Shaping an antibody Fv against GK0640

The starting design is an antibody Fv that sits against a mostly helical surface of the UPF0342 protein GK0640 from Geobacillus kaustophilus. Its heavy chain (HC) makes most of the contact, with the light chain (LC) at one edge.

Target sequence: MSEPLHALAKQLEQAIRASEPFQQLKRAYEDVRRDETAYRMFANVRDIQLQLHEKQMRGAAILPDEIEQAQKAMALAQQNEKLARLMALEQQMSMTIAEVQQIAMKPLEELHRSFMEGR

Starting design: VH: QVQLVQSGAEVKKPGASVKVSCKASGYNIATHAMNWMRQAPGQGLEWMGWIFRGVDFTKYADKFQGRVTFTLDTSISTAYMELSRLRSDDTAVYYCARNSLGEAAPDYWGQGTLVTVSS VL: DVVMTQSPLSLPVTLGQPASISCRSSQSLLDSFGNTYLHWYLQKPGQSPQLLIYKVSNRLSGVPDRFSGSGSGTDFTLKISRVEAEDVGVYYCMQNLHVPLTFGQGTKLEIK

Predicted structure:
């Protein structure tokens, strides 16, 4: 990694940490951690996510019952106000990070596109 | 009441990409897996894959791996399917379909989006 | 991939008469918990598919009781006890135990 790119990446990290969306997300995590019921529900959703990802990575079949249990867990979690807020804030942050990644990838995508067009 | 409304018909040339939207109402799209299917004119139905945003899980049918991308924007309750490097045999009606809770099968379907690929 | 084979592919029926559609899978659709993941859809002319029967024999809410499903393992049947004009369309069986999810070829039900 070039020194100028690394320095800009560190500035981006600092900007994310200082941003209001990040601070809201941090408070939402703290609110869930202090609520035993919300914390257990959150942990259950994360365990399900991890199990599905592990099975996909090793090529194992994902069963319909596993998808149904994940759907039930998510429906229940969305009824909890603290979890619903946390999950919404996580989604917003994830979209922001994806936009940053897309911007960073533009030069590479443009170069590939130009090559494929034969110019 | 649950409803899935898809974007309008598209005409594309071979080699292009298409992005079909599927706007959900009446439920939280993060809580259910969303399937994508297609149906060539006069032919049967073909599963393309699913996305389950709430547990960050996506599965593509092997036939489409490398050409299809599913995304989901919960802030506007919209799922997207993007198919790249289109060929004439990609001409089909494309459907989004919500995976049910309890029935373990797609229960609500969008109205379909005709994508025509012609040279 | 699991191959789903329907018969007949074309089914002309007189109004008020029974209809029967067969579906065979190339692999068992029974899981280790005792659930069988065979479902039936109807696609009416110009419409998207609609779920009729899930897990072999369970009617979706709002589906008339003249529709019934039966079978086990690899052999399944959808029956319509008395065909009505609104039953016209293409019927599909579908399995979702095995990835990729697969559909039968369809059975086109028409009124004679």
């Amino acid at each position: 990694m070039s020194e100028p790119l690394h320095a800009l990446a560190k500035q981006l990290e600092q900007a994310i940490r200082a941003s209001e969306p990040f601070q809201q997300l941090k408070r939402a995590y703290e609110d869930v951690r202090r609520d035993e019921t919300a914390y257990r529900m959150f942990a259950n959703v994360r365990d399900i996510q991890l199990q599905l990802h592990e099975k996909q990575m090793r090529g194992a079949a994902i069963l319909p019952d596993e998808i149904e249990q994940a759907q039930k867990a998510m429906a229940l979690a969305q009824q909890n106000e603290k979890l619903a807020r946390l999950m919404a804030l996580e989604q917003q942050m994830s979209m922001t990070i994806a936009e940053v990644q897309q911007i960073a990838m533009k030069p590479l995508e443009e170069l590939h596109r130009s090559f494929m067009e034969g110019r | 009441q649950v409803q899935l409304v898809q974007s309008g018909a598209e005409v594309k040339k071979p080699g292009a990409s298409v992005k079909v939207s599927c706007k959900a109402s009446g439920y939280n799209i993060a809580t259910h897996a969303m399937n994508w299917m297609r149906q060539a004119p006069g032919q049967g139905l073909e599963w393309m894959g699913w996305i389950f945003r709430g547990v960050d899980f996506t599965k593509y049918a092997d036939k489409f791996q490398g050409r299809v991308t599913f995304t989901l924007d919960t802030s506007i309750s919209t799922a997207y399917m993007e198919l790249s490097r289109l060929r004439s045999d990609d001409t089909a009606v494309y459907y989004c379909a919500r995976n049910s809770l309890g029935e373990a099968a797609p229960d609500y379907w969008g109205q379909g989006t005709l994508v025509t690929v012609s040279s | 991939d699991v191959v789903m084979t329907q018969s007949p592919l074309s089914l002309p029926v007189t109004l008020g008469q029974p209809a029967s559609i067969s579906c065979r899978s190339s692999q068992s659709l029974l899981d280790s918990f005792g659930n069988t993941y065979l479902h039936w859809y109807l696609q009416k002319p110009g419409q998207s598919p609609q779920l009729l029967i899930y897990k072999v024999s369970n009617r979706l809410s709002g589906v008339p009781d003249r529709f019934s499903g039966s079978g086990s393992g690899t052999d399944f049947t959808l029956k319509i006890s008395r065909v009505e004009a609104e039953d016209v369309g293409v019927y599909y069986c579908m399995q979702n135990l095995h990835v990729p999810l697969t559909f039968g070829q369809g059975t086109k039900l028409e009124i004679k």

Numbering is sequential along each chain; binder residues carry HC or LC, and all others are the target's. HC Phe52, HC Val55 and HC Phe57 cover a patch that includes Leu52, Ile62, Ile67 and Met74. The first and third HC loops hydrogen-bond to Gln71, while the LC meets Pro64 and Asp65. All structures and outcomes here are computed, and none is confirmed by experiment.

Is predicted binding tighter, looser or the same with histidine in place of HC Phe57? Far looser. The phenylalanine rests against Leu52, Gln56, Ile62 and Ile67, whereas the histidine design cannot be placed reliably. A polar ring probably suits this largely hydrophobic patch poorly. The starting design remains the current lead.

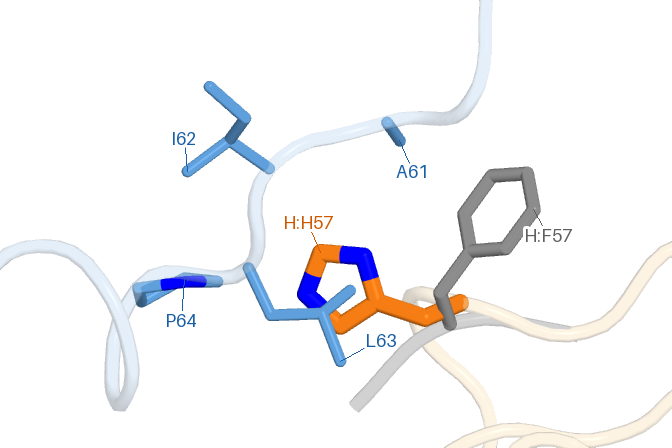
Histidine (orange) in place of HC Phe57 (gray), with target Ala61, Ile62, Leu63 and Pro64 in blue and the old binder laid onto the new pose. Here and below, any dashes link polar atoms that lie close in one sampled model; the text counts only contacts that most of the models share.

Is asparagine in place of HC Asp56 positive, negative or null for predicted affinity? Negative, most likely. The aspartate lies against His53 and hydrogen-bonds to it through its backbone. The new design has no dependable pose, so contacts cannot explain the loss, and it is set aside.

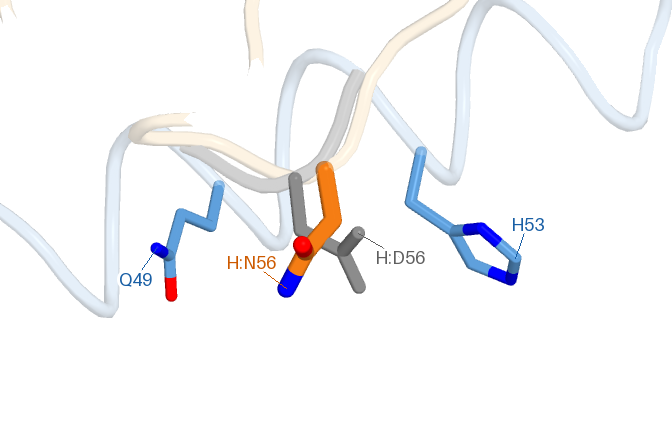
Asparagine in place of HC Asp56, with target Gln49 and His53.

Is lysine in place of LC Phe33 a neutral change for binding? No, it is predicted to be beneficial. The phenylalanine only grazes Asp65, while lysine forms a salt bridge with it. LC Asp31 also no longer crowds Asp65 with a like charge in this pose. Better charge matching seems to outweigh lost HC contacts with Ile67 and Glu68, and this design becomes the current lead.

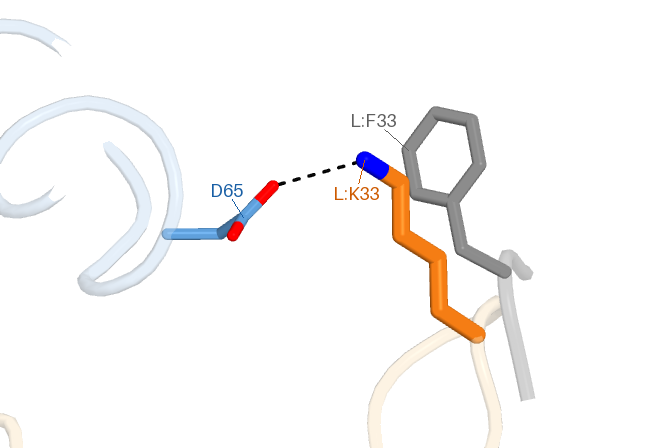
Lysine in place of LC Phe33, with target Asp65.

Do threonine in place of HC Val55 and leucine in place of HC Asp56 make a stronger binder, a weaker binder or no change? No appreciable change is predicted. HC position 55 trades Gln49 and Leu52 for Ala98, and the leucine lacks the aspartate's backbone bond to His53. New packing by HC Trp50 and HC Arg53 may compensate. Neither swap is kept.

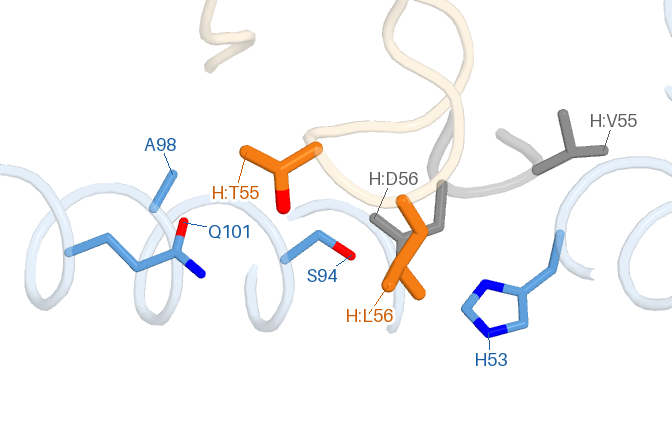
Threonine in place of HC Val55 and leucine in place of HC Asp56, with target His53, Ser94, Ala98 and Gln101 and the old binder laid onto the new pose.

With tyrosine in place of HC His32 and asparagine in place of HC Asp56, is the design expected to bind more tightly than the current lead? Yes, slightly. Tyrosine settles against Gln71, which histidine hardly reaches, while asparagine gives up the backbone bond to His53. HC Leu101 adds a backbone bond to Gln71. Asparagine's earlier showing makes tyrosine the likelier contributor, though it is not tested alone. Both swaps carry forward.

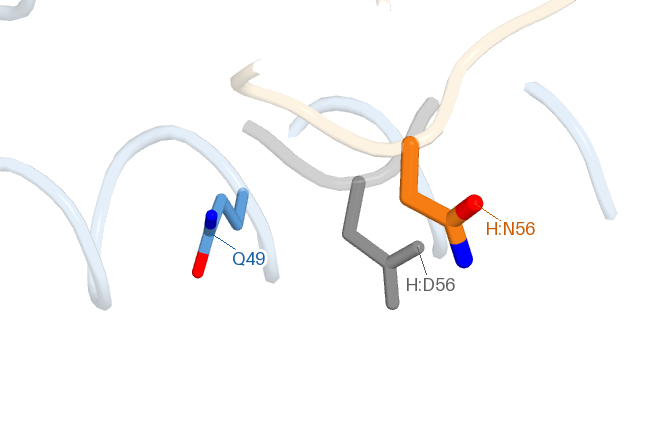
Asparagine in place of HC Asp56, with target Gln49.

What happens to predicted affinity with isoleucine in place of HC Thr58 and valine in place of HC Glu103? It rises. Both positions make only glancing contact before and after, but HC Ala104 gains a backbone bond to Glu68. Removing a negative charge near Glu68 may help the loop settle, although the swaps cannot be separated here. Both join the current lead.

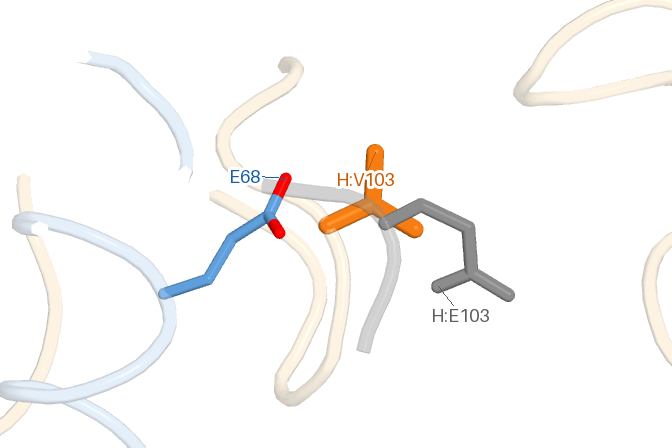
Valine in place of HC Glu103, with target Glu68.

What is the verdict on threonine in place of HC Ile58 with histidine in place of LC Lys33: tighter, looser or the same? About the same, as modelled. Histidine exchanges the salt bridge to Asp65 for a hydrogen bond, and threonine skims Gln56 as isoleucine does. This hints that Asp65 accepts either polar partner and that HC position 58 matters little. The current lead stays.

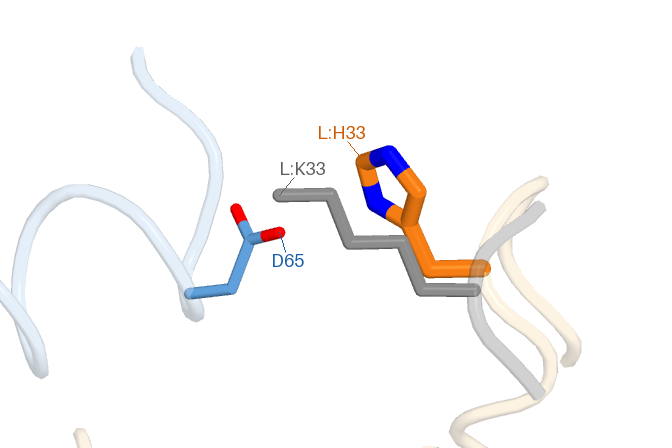
Histidine in place of LC Lys33, with target Asp65.

Do leucine in place of HC Phe57 and leucine in place of HC Ala104 rate as positive, negative or null for computed affinity? Null, most likely. HC Leu57 keeps Gln56 and Ile62 and exchanges Ile67 for Leu52. HC Leu104 still meets Glu68 but loses the backbone bond and the packing against Pro64 and Ile67. New backbone bonds to His53 may offset this and a lost bond from HC Asn99 to Gln71. The pair is not kept.

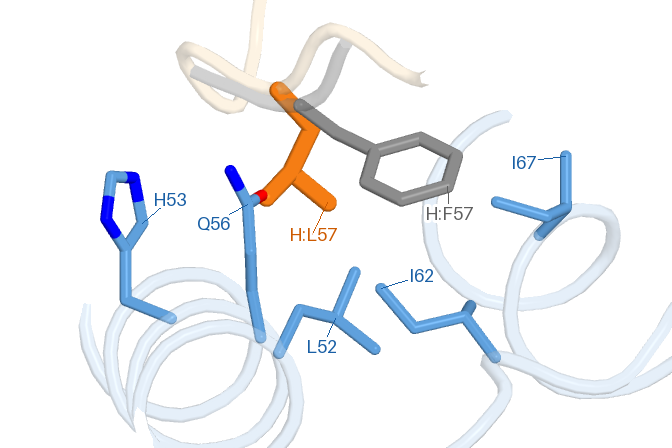
Leucine in place of HC Phe57, with target Leu52, His53, Gln56, Ile62 and Ile67.

Is asparagine in place of HC Tyr32 neutral as far as binding goes? No, the prediction is detrimental. The tyrosine ring lies against Gln71, which the shorter asparagine scarcely reaches, and LC Leu97 loses its contact with Pro64. A broad ring appears useful beside Gln71, so tyrosine stays.

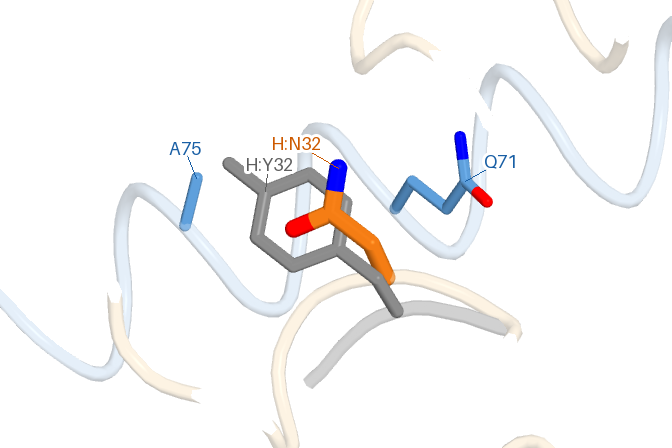
Asparagine in place of HC Tyr32, with target Gln71 and Ala75.

Which bin fits tyrosine in place of HC Thr31: stronger binder, weaker binder or no change? Weaker binder, by prediction. Tyrosine keeps threonine's contacts with Met74 and Gln78, reaches Met87 and hydrogen-bonds to Gln78. However, HC Asn28 leaves Gln78 and HC Asn99 loses its bond to Gln71. The bulk may gain local contact by displacing its neighbours, and threonine is retained.

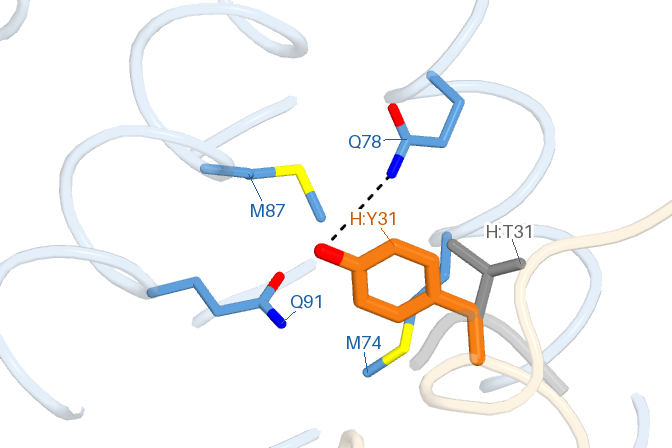
Tyrosine in place of HC Thr31, with target Met74, Gln78, Met87 and Gln91.

Does leucine in place of HC Phe57, on its own, give tighter predicted binding than the current lead? No, less tight. Phenylalanine covers Gln56, Ile62 and Ile67, whereas leucine here shifts to Leu52 and His53. The bonds from HC Gly54 to Gln49 and HC Asn99 to Gln71 also go. The ring seems to seat this loop better in the current lead, and it stays.

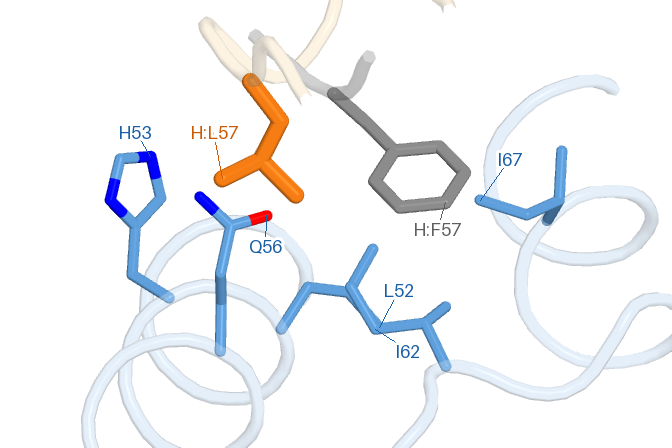
Leucine in place of HC Phe57, with target Leu52, His53, Gln56, Ile62 and Ile67.

How does predicted affinity respond to tryptophan in place of HC Val55 and lysine in place of HC Gly102? It falls. Valine rests on Leu52, while tryptophan also spreads across Val45, Ile48, Gln49, Ala70 and Met74 and bonds to the Ala70 backbone. Lysine, like glycine, merely brushes Glu68. HC Tyr32 and HC Phe52 lose packing against Gln71 and Ile67, respectively. Either swap could be responsible, and both are dropped.

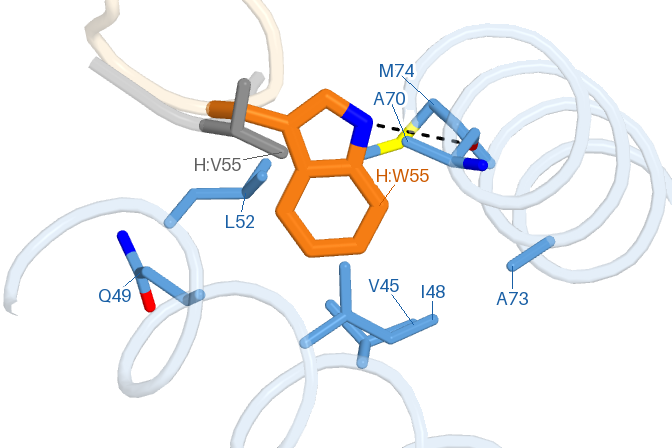
Tryptophan in place of HC Val55, with target Val45, Ile48, Gln49, Leu52, Ala70 and Met74.

Does histidine in place of HC Val103 leave modelled binding tighter, looser or the same? Looser. Neither side chain does more than graze the target near Glu68, but HC Asn99 and HC Leu101 both lose hydrogen bonds to Gln71. The effect is probably indirect, through the shape of the loop. Valine stays.

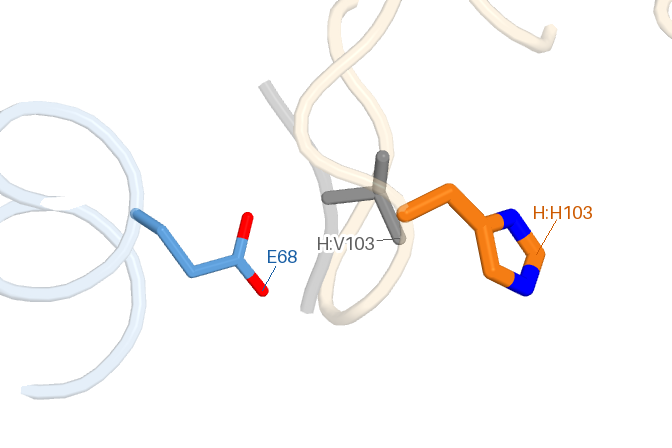
Histidine in place of HC Val103, with target Glu68.

Are histidine in place of HC Gly54 and histidine in place of HC Ile58 positive, negative or null for expected affinity? Null, most likely. HC His54 preserves glycine's backbone bond to Gln49 and adds packing against Met74 and Met87, while HC His58 stays at the fringe of Gln56. The added contact brings no evident gain, so the current lead is unchanged.

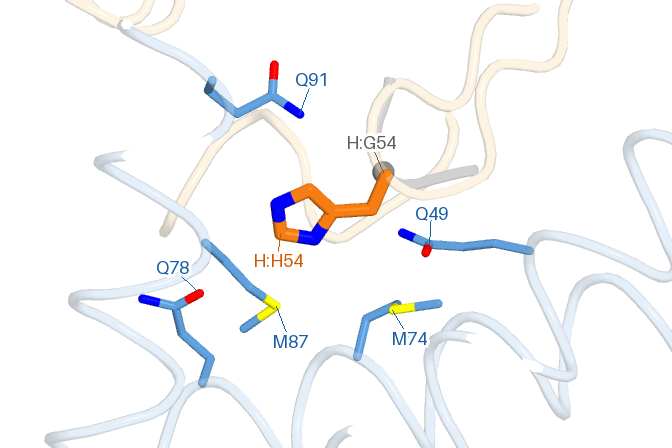
Histidine in place of HC Gly54, with target Gln49, Met74, Gln78, Met87 and Gln91.

Is tyrosine in place of HC Ile58, with serine in place of LC Tyr37, a neutral change? Yes, roughly neutral for predicted binding. The new tyrosine makes a backbone bond to Gln56, while serine gives up most of the contact with Pro64. LC Lys33 loses its salt bridge, but LC Asn35 hydrogen-bonds to Asp65 instead. Gains and losses appear to cancel, and neither swap is adopted.

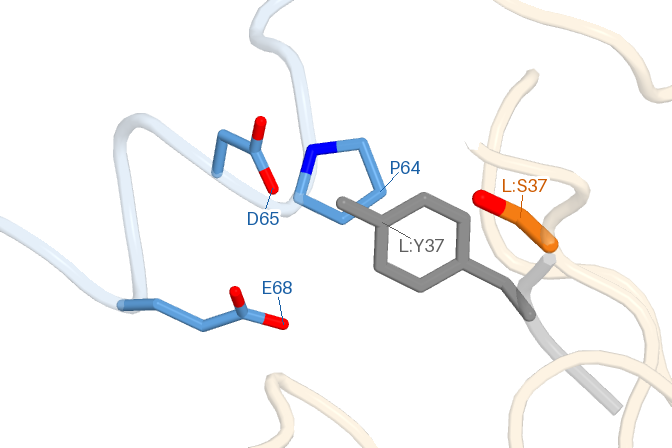
Serine in place of LC Tyr37, with target Pro64, Asp65 and Glu68.

With phenylalanine in place of HC Thr31 and leucine in place of HC Phe57, is the binder stronger, weaker or unchanged? Weaker, as computed. The new ring reaches Met87, and leucine trades Ile67 for Leu52. As with tyrosine at HC position 31, HC Asn28 leaves Gln78 and HC Asn99 releases Gln71. Both swaps may contribute, and neither is kept.

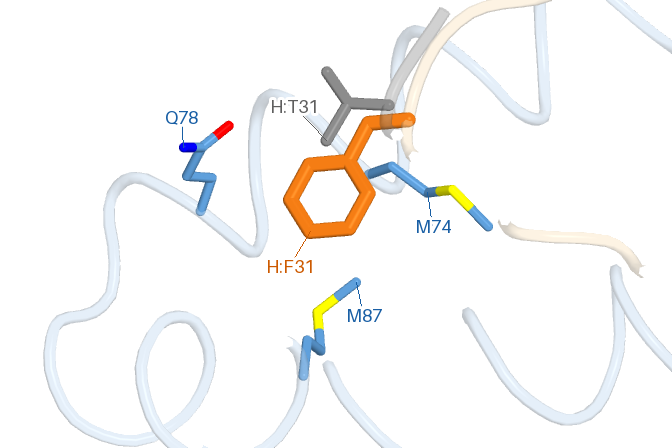
Phenylalanine in place of HC Thr31, with target Met74, Gln78 and Met87.

Is a design with only leucine in place of HC Ala104 predicted to bind more tightly than the current lead? No, far less tightly. Alanine nestles among Pro64, Ile67 and Glu68. Leucine loses Ile67 and the backbone bond to Glu68, and contacts from HC Tyr32, HC Asn99 and HC Leu101 to Gln71 disappear. Crowding is plausible but must depend on context, since the swap is tolerated alongside HC Leu57, which perhaps lets the binder reseat. Alanine stays.

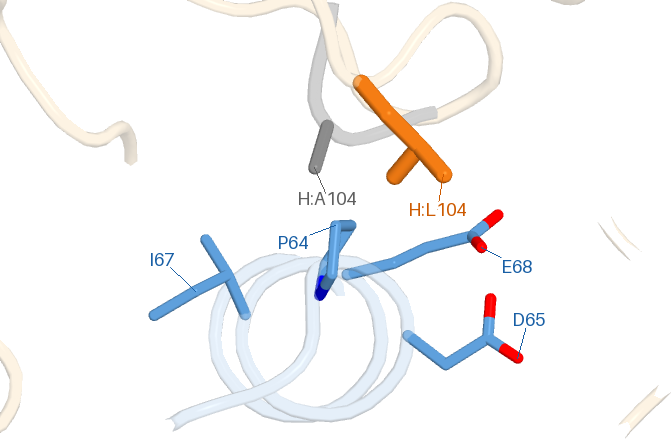
Leucine in place of HC Ala104, with target Pro64, Asp65, Ile67 and Glu68.

The best design overall carries HC Tyr32, HC Asn56, HC Ile58, HC Val103 and LC Lys33. It is predicted to bind far better than the start, with moderate confidence in its modelled interface.

Final design: VH: QVQLVQSGAEVKKPGASVKVSCKASGYNIATYAMNWMRQAPGQGLEWMGWIFRGVNFIKYADKFQGRVTFTLDTSISTAYMELSRLRSDDTAVYYCARNSLGVAAPDYWGQGTLVTVSS VL: DVVMTQSPLSLPVTLGQPASISCRSSQSLLDSKGNTYLHWYLQKPGQSPQLLIYKVSNRLSGVPDRFSGSGSGTDFTLKISRVEAEDVGVYYCMQNLHVPLTFGQGTKLEIK

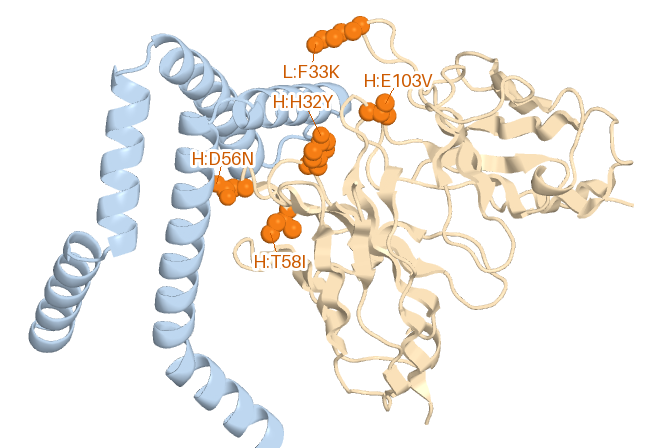
The whole final complex, with the target pale blue, the binder pale orange and side chains that differ from the start as orange spheres.

The predictions favor a binder that surrounds Gln71, with a tyrosine ring at HC position 32 and hydrogen bonds from HC Asn99 and nearby backbone. They favor aromatic cover of the Ile62 and Ile67 patch by HC Trp50, HC Phe52 and HC Phe57, together with a small alanine at HC position 104. Near acidic Asp65 and Glu68, they prefer lysine or histidine at LC position 33 and valine at HC position 103. HC position 58 appears permissive.

They disfavor large rings at HC position 31, asparagine at HC position 32, histidine at HC position 57 or 103, and a lone leucine swap at HC position 57 or 104. Added bulk tends to fare poorly when it disturbs the contacts around Gln71, and pairs need judging as pairs, because their predicted effects do not simply add.